Researcher: The target is a DUF1071 domain-containing protein from Enterococcus.

Target sequence: MAEKKQEFEVAENHIFNVLYQIDVKNVVEKKNNLTYLSWAWAWAEVCKRYPDATYKIERDEITKMPYLYDPQTGYMVFTQVTIKNQTHEMWLPVMDSANKAMKDSQYTYTVANWEYDPVKKKKVKNGETDRTVEAATMFDINKALMRCLVKNLAMFGLGCLC

Starting minibinder: GIDFSGYTLNELIAAFVEMAEGLPEESREKFFELIDEYMFKYDITEDDESLKSFAKAAKEFVEENQ

Modeller: All structures and binding changes here are computed predictions, not measurements.

Researcher: The starting binder has no reliable pose, so the contacts of Ile35, in helix 2, are unknown. Would an Ile35Met mutant lose grip on the target?

Modeller: No, its predicted grip tightens, and it becomes the incumbent. Met35 rests on target Ala40; its flexible, unbranched chain may settle more easily against that small side chain.

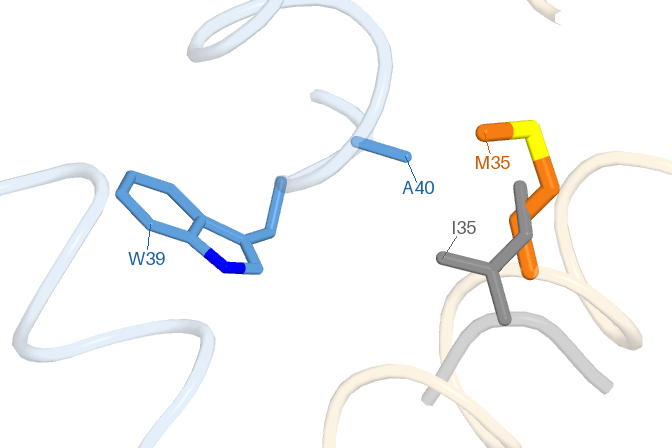
Ile35Met near target Trp39 and Ala40, with the old side chain gray, the new one orange and target residues blue. The close-ups each come from a single predicted structure, whose polar contacts are dashed; only those that persist from model to model count as bonds in the text.

Researcher: In binder helix 1, Glu18 forms a salt bridge with target Lys48, which Glu21 grazes. How does Glu18Lys + Glu21Gln affect the thermodynamic favourability of binding?

Modeller: Predicted favourability falls sharply, and no reliable pose remains. Swapping a salt bridge for like charges is a plausible cause, though the substitutions cannot be separated.

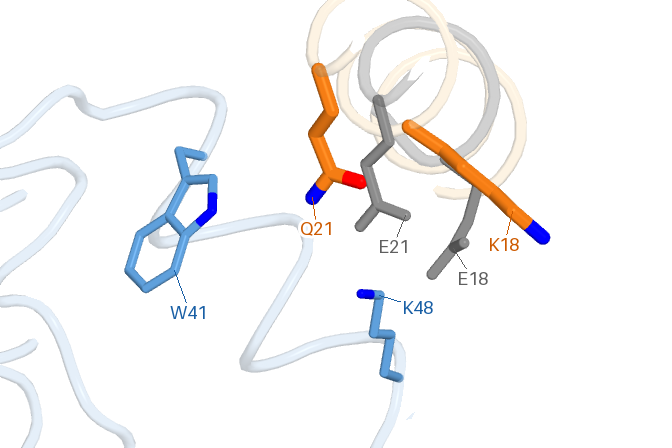
Glu18Lys + Glu21Gln near target Trp41 and Lys48.

Researcher: Phe40, in binder helix 2, lies against target Met138, Asn142 and Leu145. Characterise the binding outcome of Phe40Tyr.

Modeller: Impaired binding is predicted. The mutant cannot be placed with confidence, so no contacts explain the cost of the added hydroxyl.

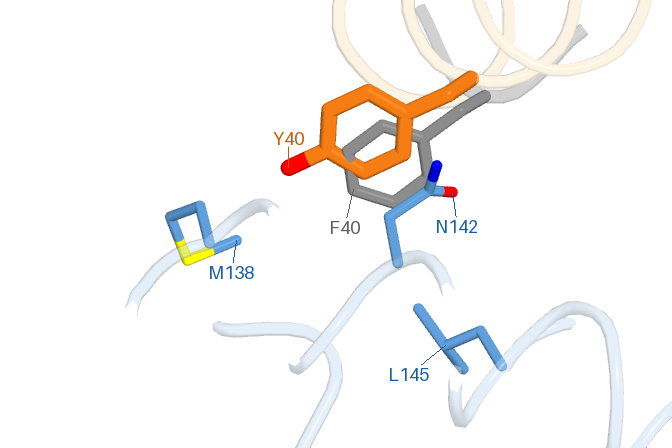
Phe40Tyr near target Met138, Asn142 and Leu145.

Researcher: Ala14, in binder helix 1, only brushes target Ala44, while Phe40 has the contacts just described. Would Ala14Val + Phe40Tyr loosen the grip?

Modeller: No, the modelled grip tightens, and both substitutions are kept. Val14 meets target Ala44 and Lys48, and Tyr40 meets Asn142. Since Phe40Tyr alone does worse, valine appears responsible, probably by filling space that alanine leaves empty.

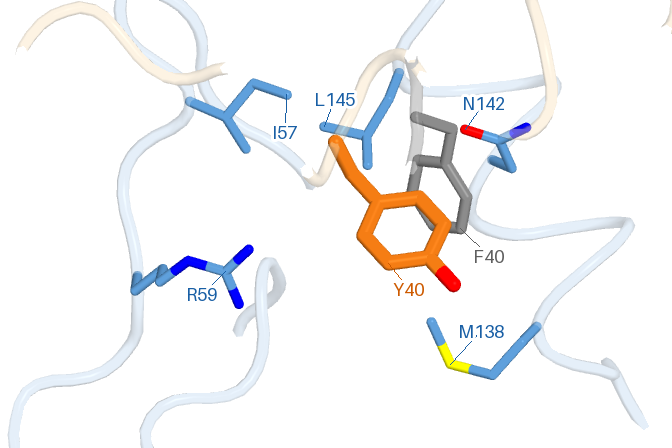
Phe40Tyr near target Ile57, Arg59, Met138, Asn142 and Leu145.

Researcher: Binder Ile13, in helix 1, touches target Trp39, Trp43 and Ala44; binder Ile44, in helix 2, grazes target Tyr55. How does Ile13Val + Ile44Leu affect favourability?

Modeller: It goes up in the prediction, giving a new incumbent. Val13 keeps target Trp43 and Ala44, Leu44 makes no lasting contact, and binder Asp36 gains hydrogen bonds to target Ser38 and the Trp39 backbone. The smaller valine may let the helices settle differently, but either substitution could be responsible.

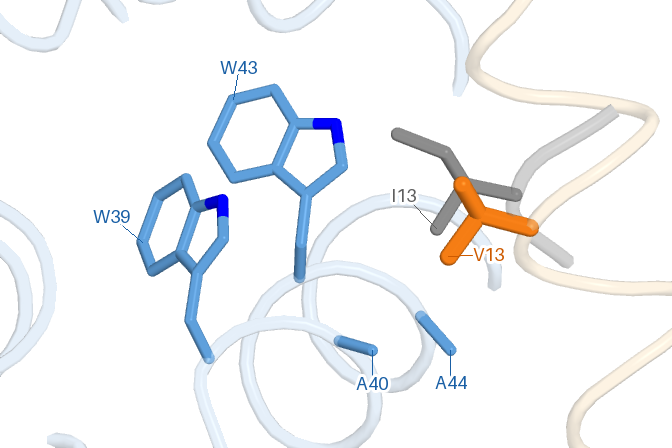
Ile13Val near target Trp39, Ala40, Trp43 and Ala44.

Researcher: Phe32, in binder helix 2, leans on target Ser38 and Trp41. Characterise the outcome of Phe32Thr.

Modeller: Predicted binding is impaired. Thr32 touches target Glu29 and Ser38 and hydrogen-bonds to Trp41, but binder Asp36 loses its bonds to target Ser38 and Trp39. The new polar contact apparently cannot make up for those and the aromatic ring.

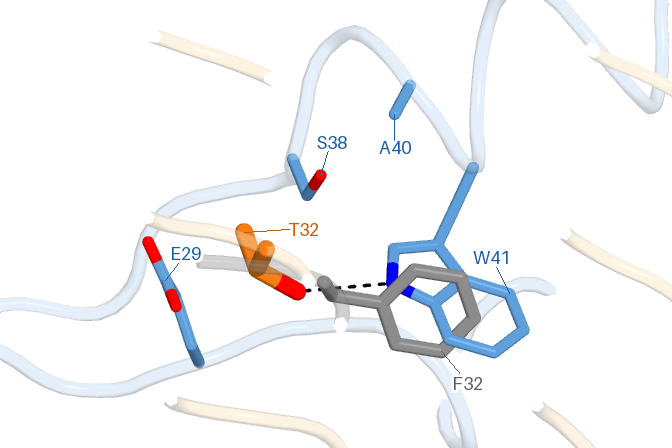
Phe32Thr near target Glu29, Ser38, Ala40 and Trp41.

Researcher: Asn10, in binder helix 1, touches target Cys47 and hydrogen-bonds to Trp43 and the backbones of Pro51 and Ala53. Binder Met39, in helix 2, covers target Trp39, Ala40 and Trp43. Would Asn10Ile + Met39Tyr lose grip?

Modeller: Yes, its predicted grip loosens greatly, leaving no dependable pose. Isoleucine's side chain cannot make those hydrogen bonds, and a rigid tyrosine may fit poorly beside the tryptophans.

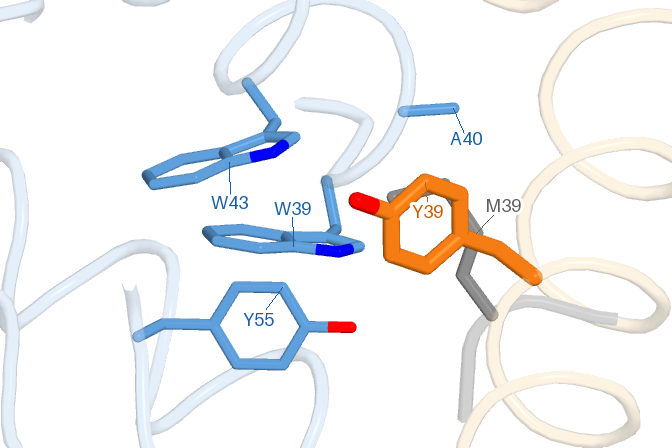
Met39Tyr near target Trp39, Ala40, Trp43 and Tyr55.

Researcher: Binder Tyr40 now touches target Asn142 and Met146, while Thr45, further along binder helix 2, has no stable partner. What does Tyr40Ile + Thr45Trp do to favourability?

Modeller: Computed favourability drops steeply. Ile40 keeps both neighbours and adds target Phe139, while Trp45 finds no partner. The pose shifts and binder Met39 leaves target Trp43, which may outweigh any local gain.

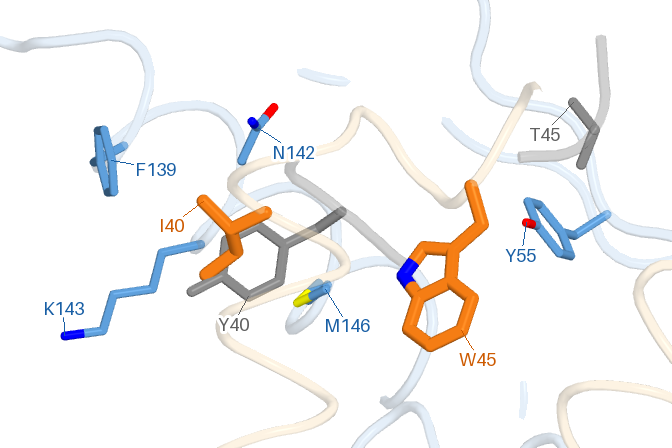
Tyr40Ile + Thr45Trp with target Tyr55, Phe139, Asn142 and Met146.

Researcher: Neither Glu26 nor Asp43, both in binder helix 2, consistently touches the target. Characterise the outcome of Glu26Ser + Asp43Ser.

Modeller: Improved binding is predicted, and both join the incumbent. Ser26 stays unengaged, and Ser43 brushes target Tyr55 and Ile57. Binder Met39 gains a backbone hydrogen bond to target Tyr55, while binder Tyr40 and Val17 reach target Ile57 and Ala40, respectively. A small, neutral residue at 43 may permit a closer approach, though its effect is not isolated.

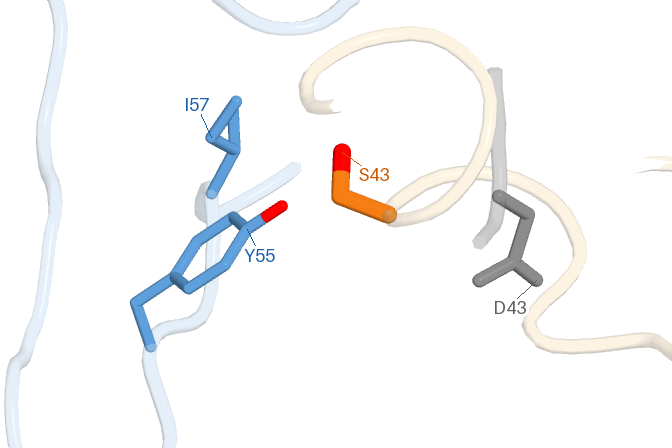
Asp43Ser near target Tyr55 and Ile57, with the old binder overlaid on the new pose.

Researcher: Binder Asn10 retains its hydrogen bonds, and Met39 now spans target Trp39, Ala40, Trp43 and Tyr55. Would Asn10Ser + Met39Pro weaken the grip?

Modeller: Yes, a far looser grip is expected, with no trustworthy pose. Serine may be too short to bridge asparagine's partners, and proline probably distorts helix 2 while giving up methionine's reach.

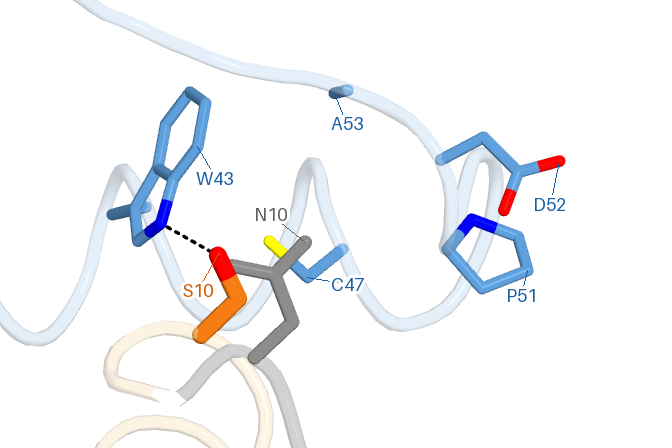
Asn10Ser near target Trp43, Cys47, Pro51, Asp52 and Ala53.

Researcher: Binder Ser43 skims target Tyr55 and Ile57, and Glu46, in a binder loop, has no regular contact. How does favourability respond to Ser43Arg + Glu46Gln?

Modeller: It is predicted to fall a long way. Neither new residue engages the target, and binder Phe32, Asp36 and Tyr40 lose their packing against target Ser38, Trp39 and Ile57, respectively. Arginine's bulk may unseat helix 2.

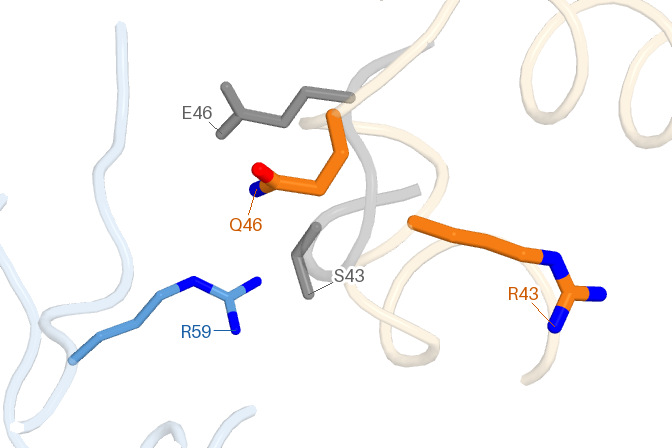
Ser43Arg + Glu46Gln with target Arg59, the old binder overlaid on the new pose.

Researcher: In binder helix 1, Val13 sits on target Trp43 and Ala44, and Val17 on target Ala40, Trp41 and Ala44. Characterise the outcome of Val13Phe + Val17Asn.

Modeller: Modelled binding is severely impaired. Phe13 adds target Ala40, and Asn17 hydrogen-bonds to target Glu45 but leaves Ala40 and Trp41. Binder Met35 and Met39 also lose Ala40. The ring may crowd them out, while asparagine probably suits this nonpolar patch poorly.

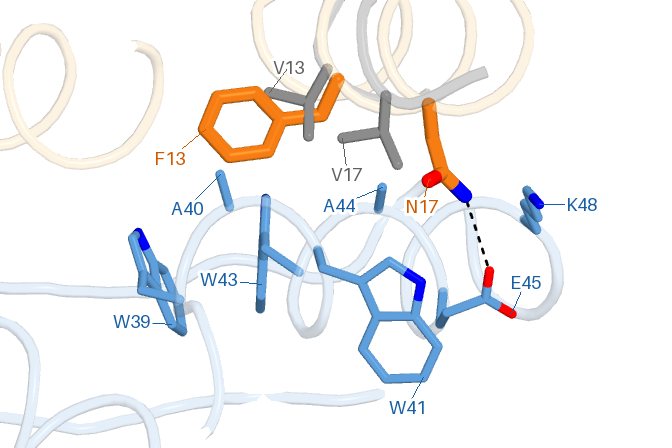
Val13Phe + Val17Asn near target Ala40, Trp41, Trp43, Ala44 and Glu45.

Researcher: Binder Glu29, in helix 2, forms a salt bridge with target Lys31 but lies near the target's own Glu29. Would Glu29Lys lose grip?

Modeller: No, its predicted grip stays about the same, so the incumbent stands. Lys29 pairs with target Glu29 instead, apparently trading one salt bridge for a comparable one.

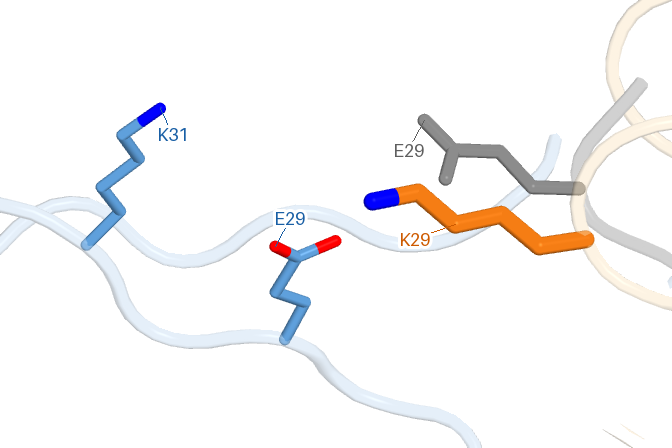
Binder Glu29Lys near target Glu29 and Lys31.

Researcher: Glu64, in binder helix 3, has no persistent target contact. How does Glu64Lys affect favourability?

Modeller: It is essentially unaffected in the prediction, and the substitution is not kept. Lys64 is equally unengaged, which probably explains why the charge matters little.

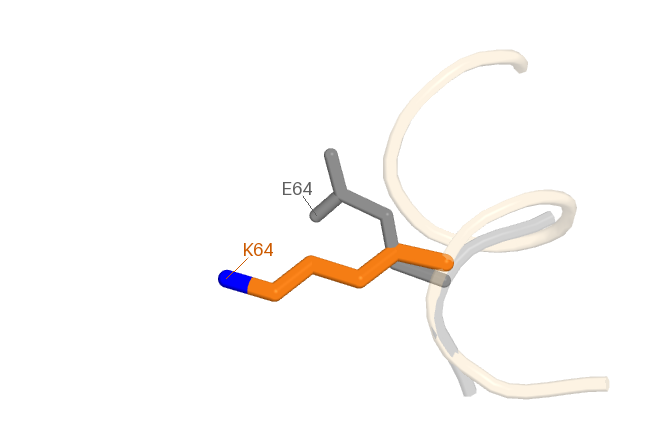
Glu64Lys, with no target residue close enough to draw.

Researcher: Binder Met39 lies across target Trp39, Ala40, Trp43 and Tyr55, while Ser43 just reaches target Tyr55 and Ile57. Characterise the outcome of Met39Ser + Ser43Leu.

Modeller: Greatly impaired binding is predicted. Leu43 makes fuller contact with both its neighbours, but Ser39 retains only target Trp39, and binder Tyr40 loses target Ile57 and Leu145. Losing methionine's broad nonpolar surface probably hurts, and leucine's size may contribute.

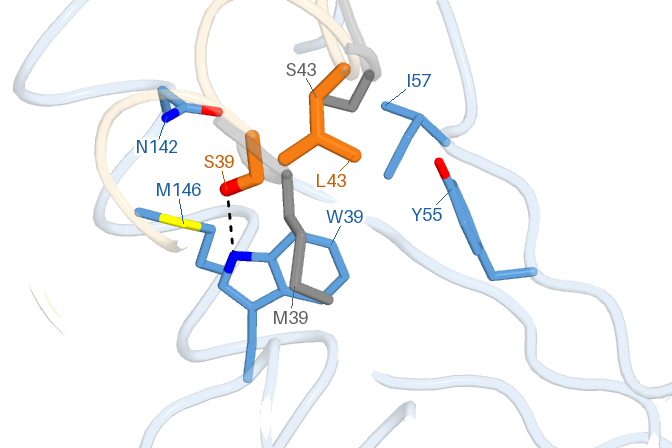
Met39Ser + Ser43Leu near target Trp39, Tyr55 and Ile57, with the old binder overlaid on the new pose.

Researcher: Binder Val14 nestles against target Ala44, Cys47 and Lys48, and Val17 against target Ala40, Trp41 and Ala44. Would Val14Trp + Val17Met loosen the grip?

Modeller: Yes, the computed grip is much looser. Met17 keeps valine's partners, but Trp14 holds only target Lys48, and binder Phe32 loses target Trp41. Tryptophan is probably too large for the space valine fills, although methionine may share the blame.

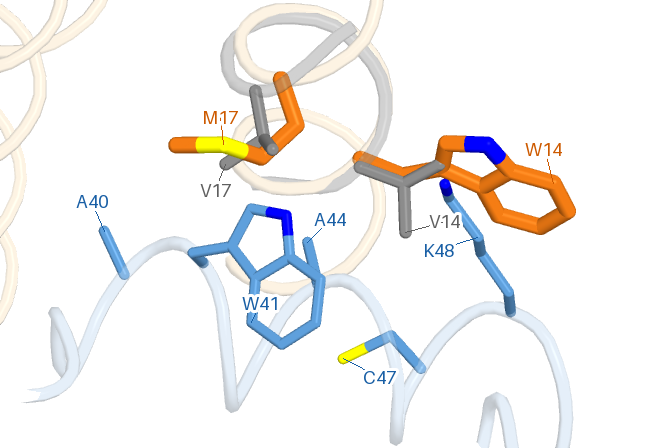
Val14Trp + Val17Met near target Ala40, Trp41, Ala44, Cys47 and Lys48.

Researcher: Which design is best overall?

Modeller: The incumbent carrying Ile13Val + Ala14Val + Glu26Ser + Ile35Met + Phe40Tyr + Asp43Ser + Ile44Leu. It is predicted to bind far better than the start, with a confidently modelled interface.

Final sequence: GIDFSGYTLNELVVAFVEMAEGLPESSREKFFELMDEYMYKYSLTEDDESLKSFAKAAKEFVEENQ

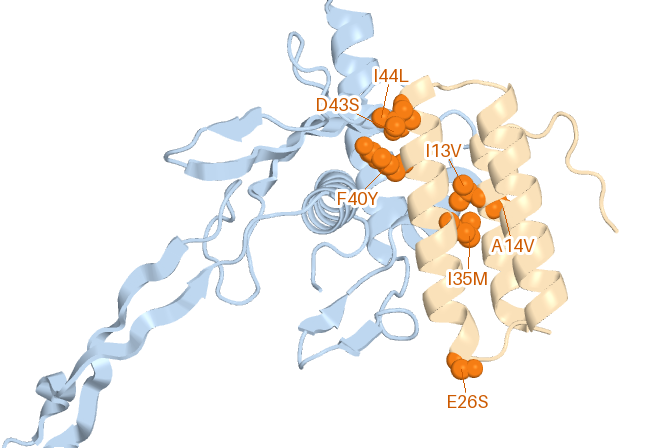
The final complex, with the target pale blue, the binder pale orange and side chains that differ from the start as orange spheres.

Researcher: What does this target want from a binder?

Modeller: The predictions favour closely fitted nonpolar side chains around the target helix that runs from Trp39 to Lys48. On binder helix 1, that means compact valines at 13, 14 and 17 around target Ala44, flanked by Asn10 for hydrogen bonds and Glu18 beside target Lys48.

On binder helix 2, they favour aromatic Phe32 against target Trp41, flexible methionines at 35 and 39 over target Ala40, and Asp36 bonded to that alanine's backbone. Binder Tyr40 covers target Ile57, Leu145 and Met146, though nothing shows it beats phenylalanine, and a small, neutral residue seems to suit binder position 43.

Charge reversal at binder 29 or 64 changes little. The predictions disfavour large rings at 13 or 14, bulk at 43, a positive charge at 18, losing the rings at 32 or 40, and replacing Asn10 or Met39, although most of those warnings rest on paired substitutions.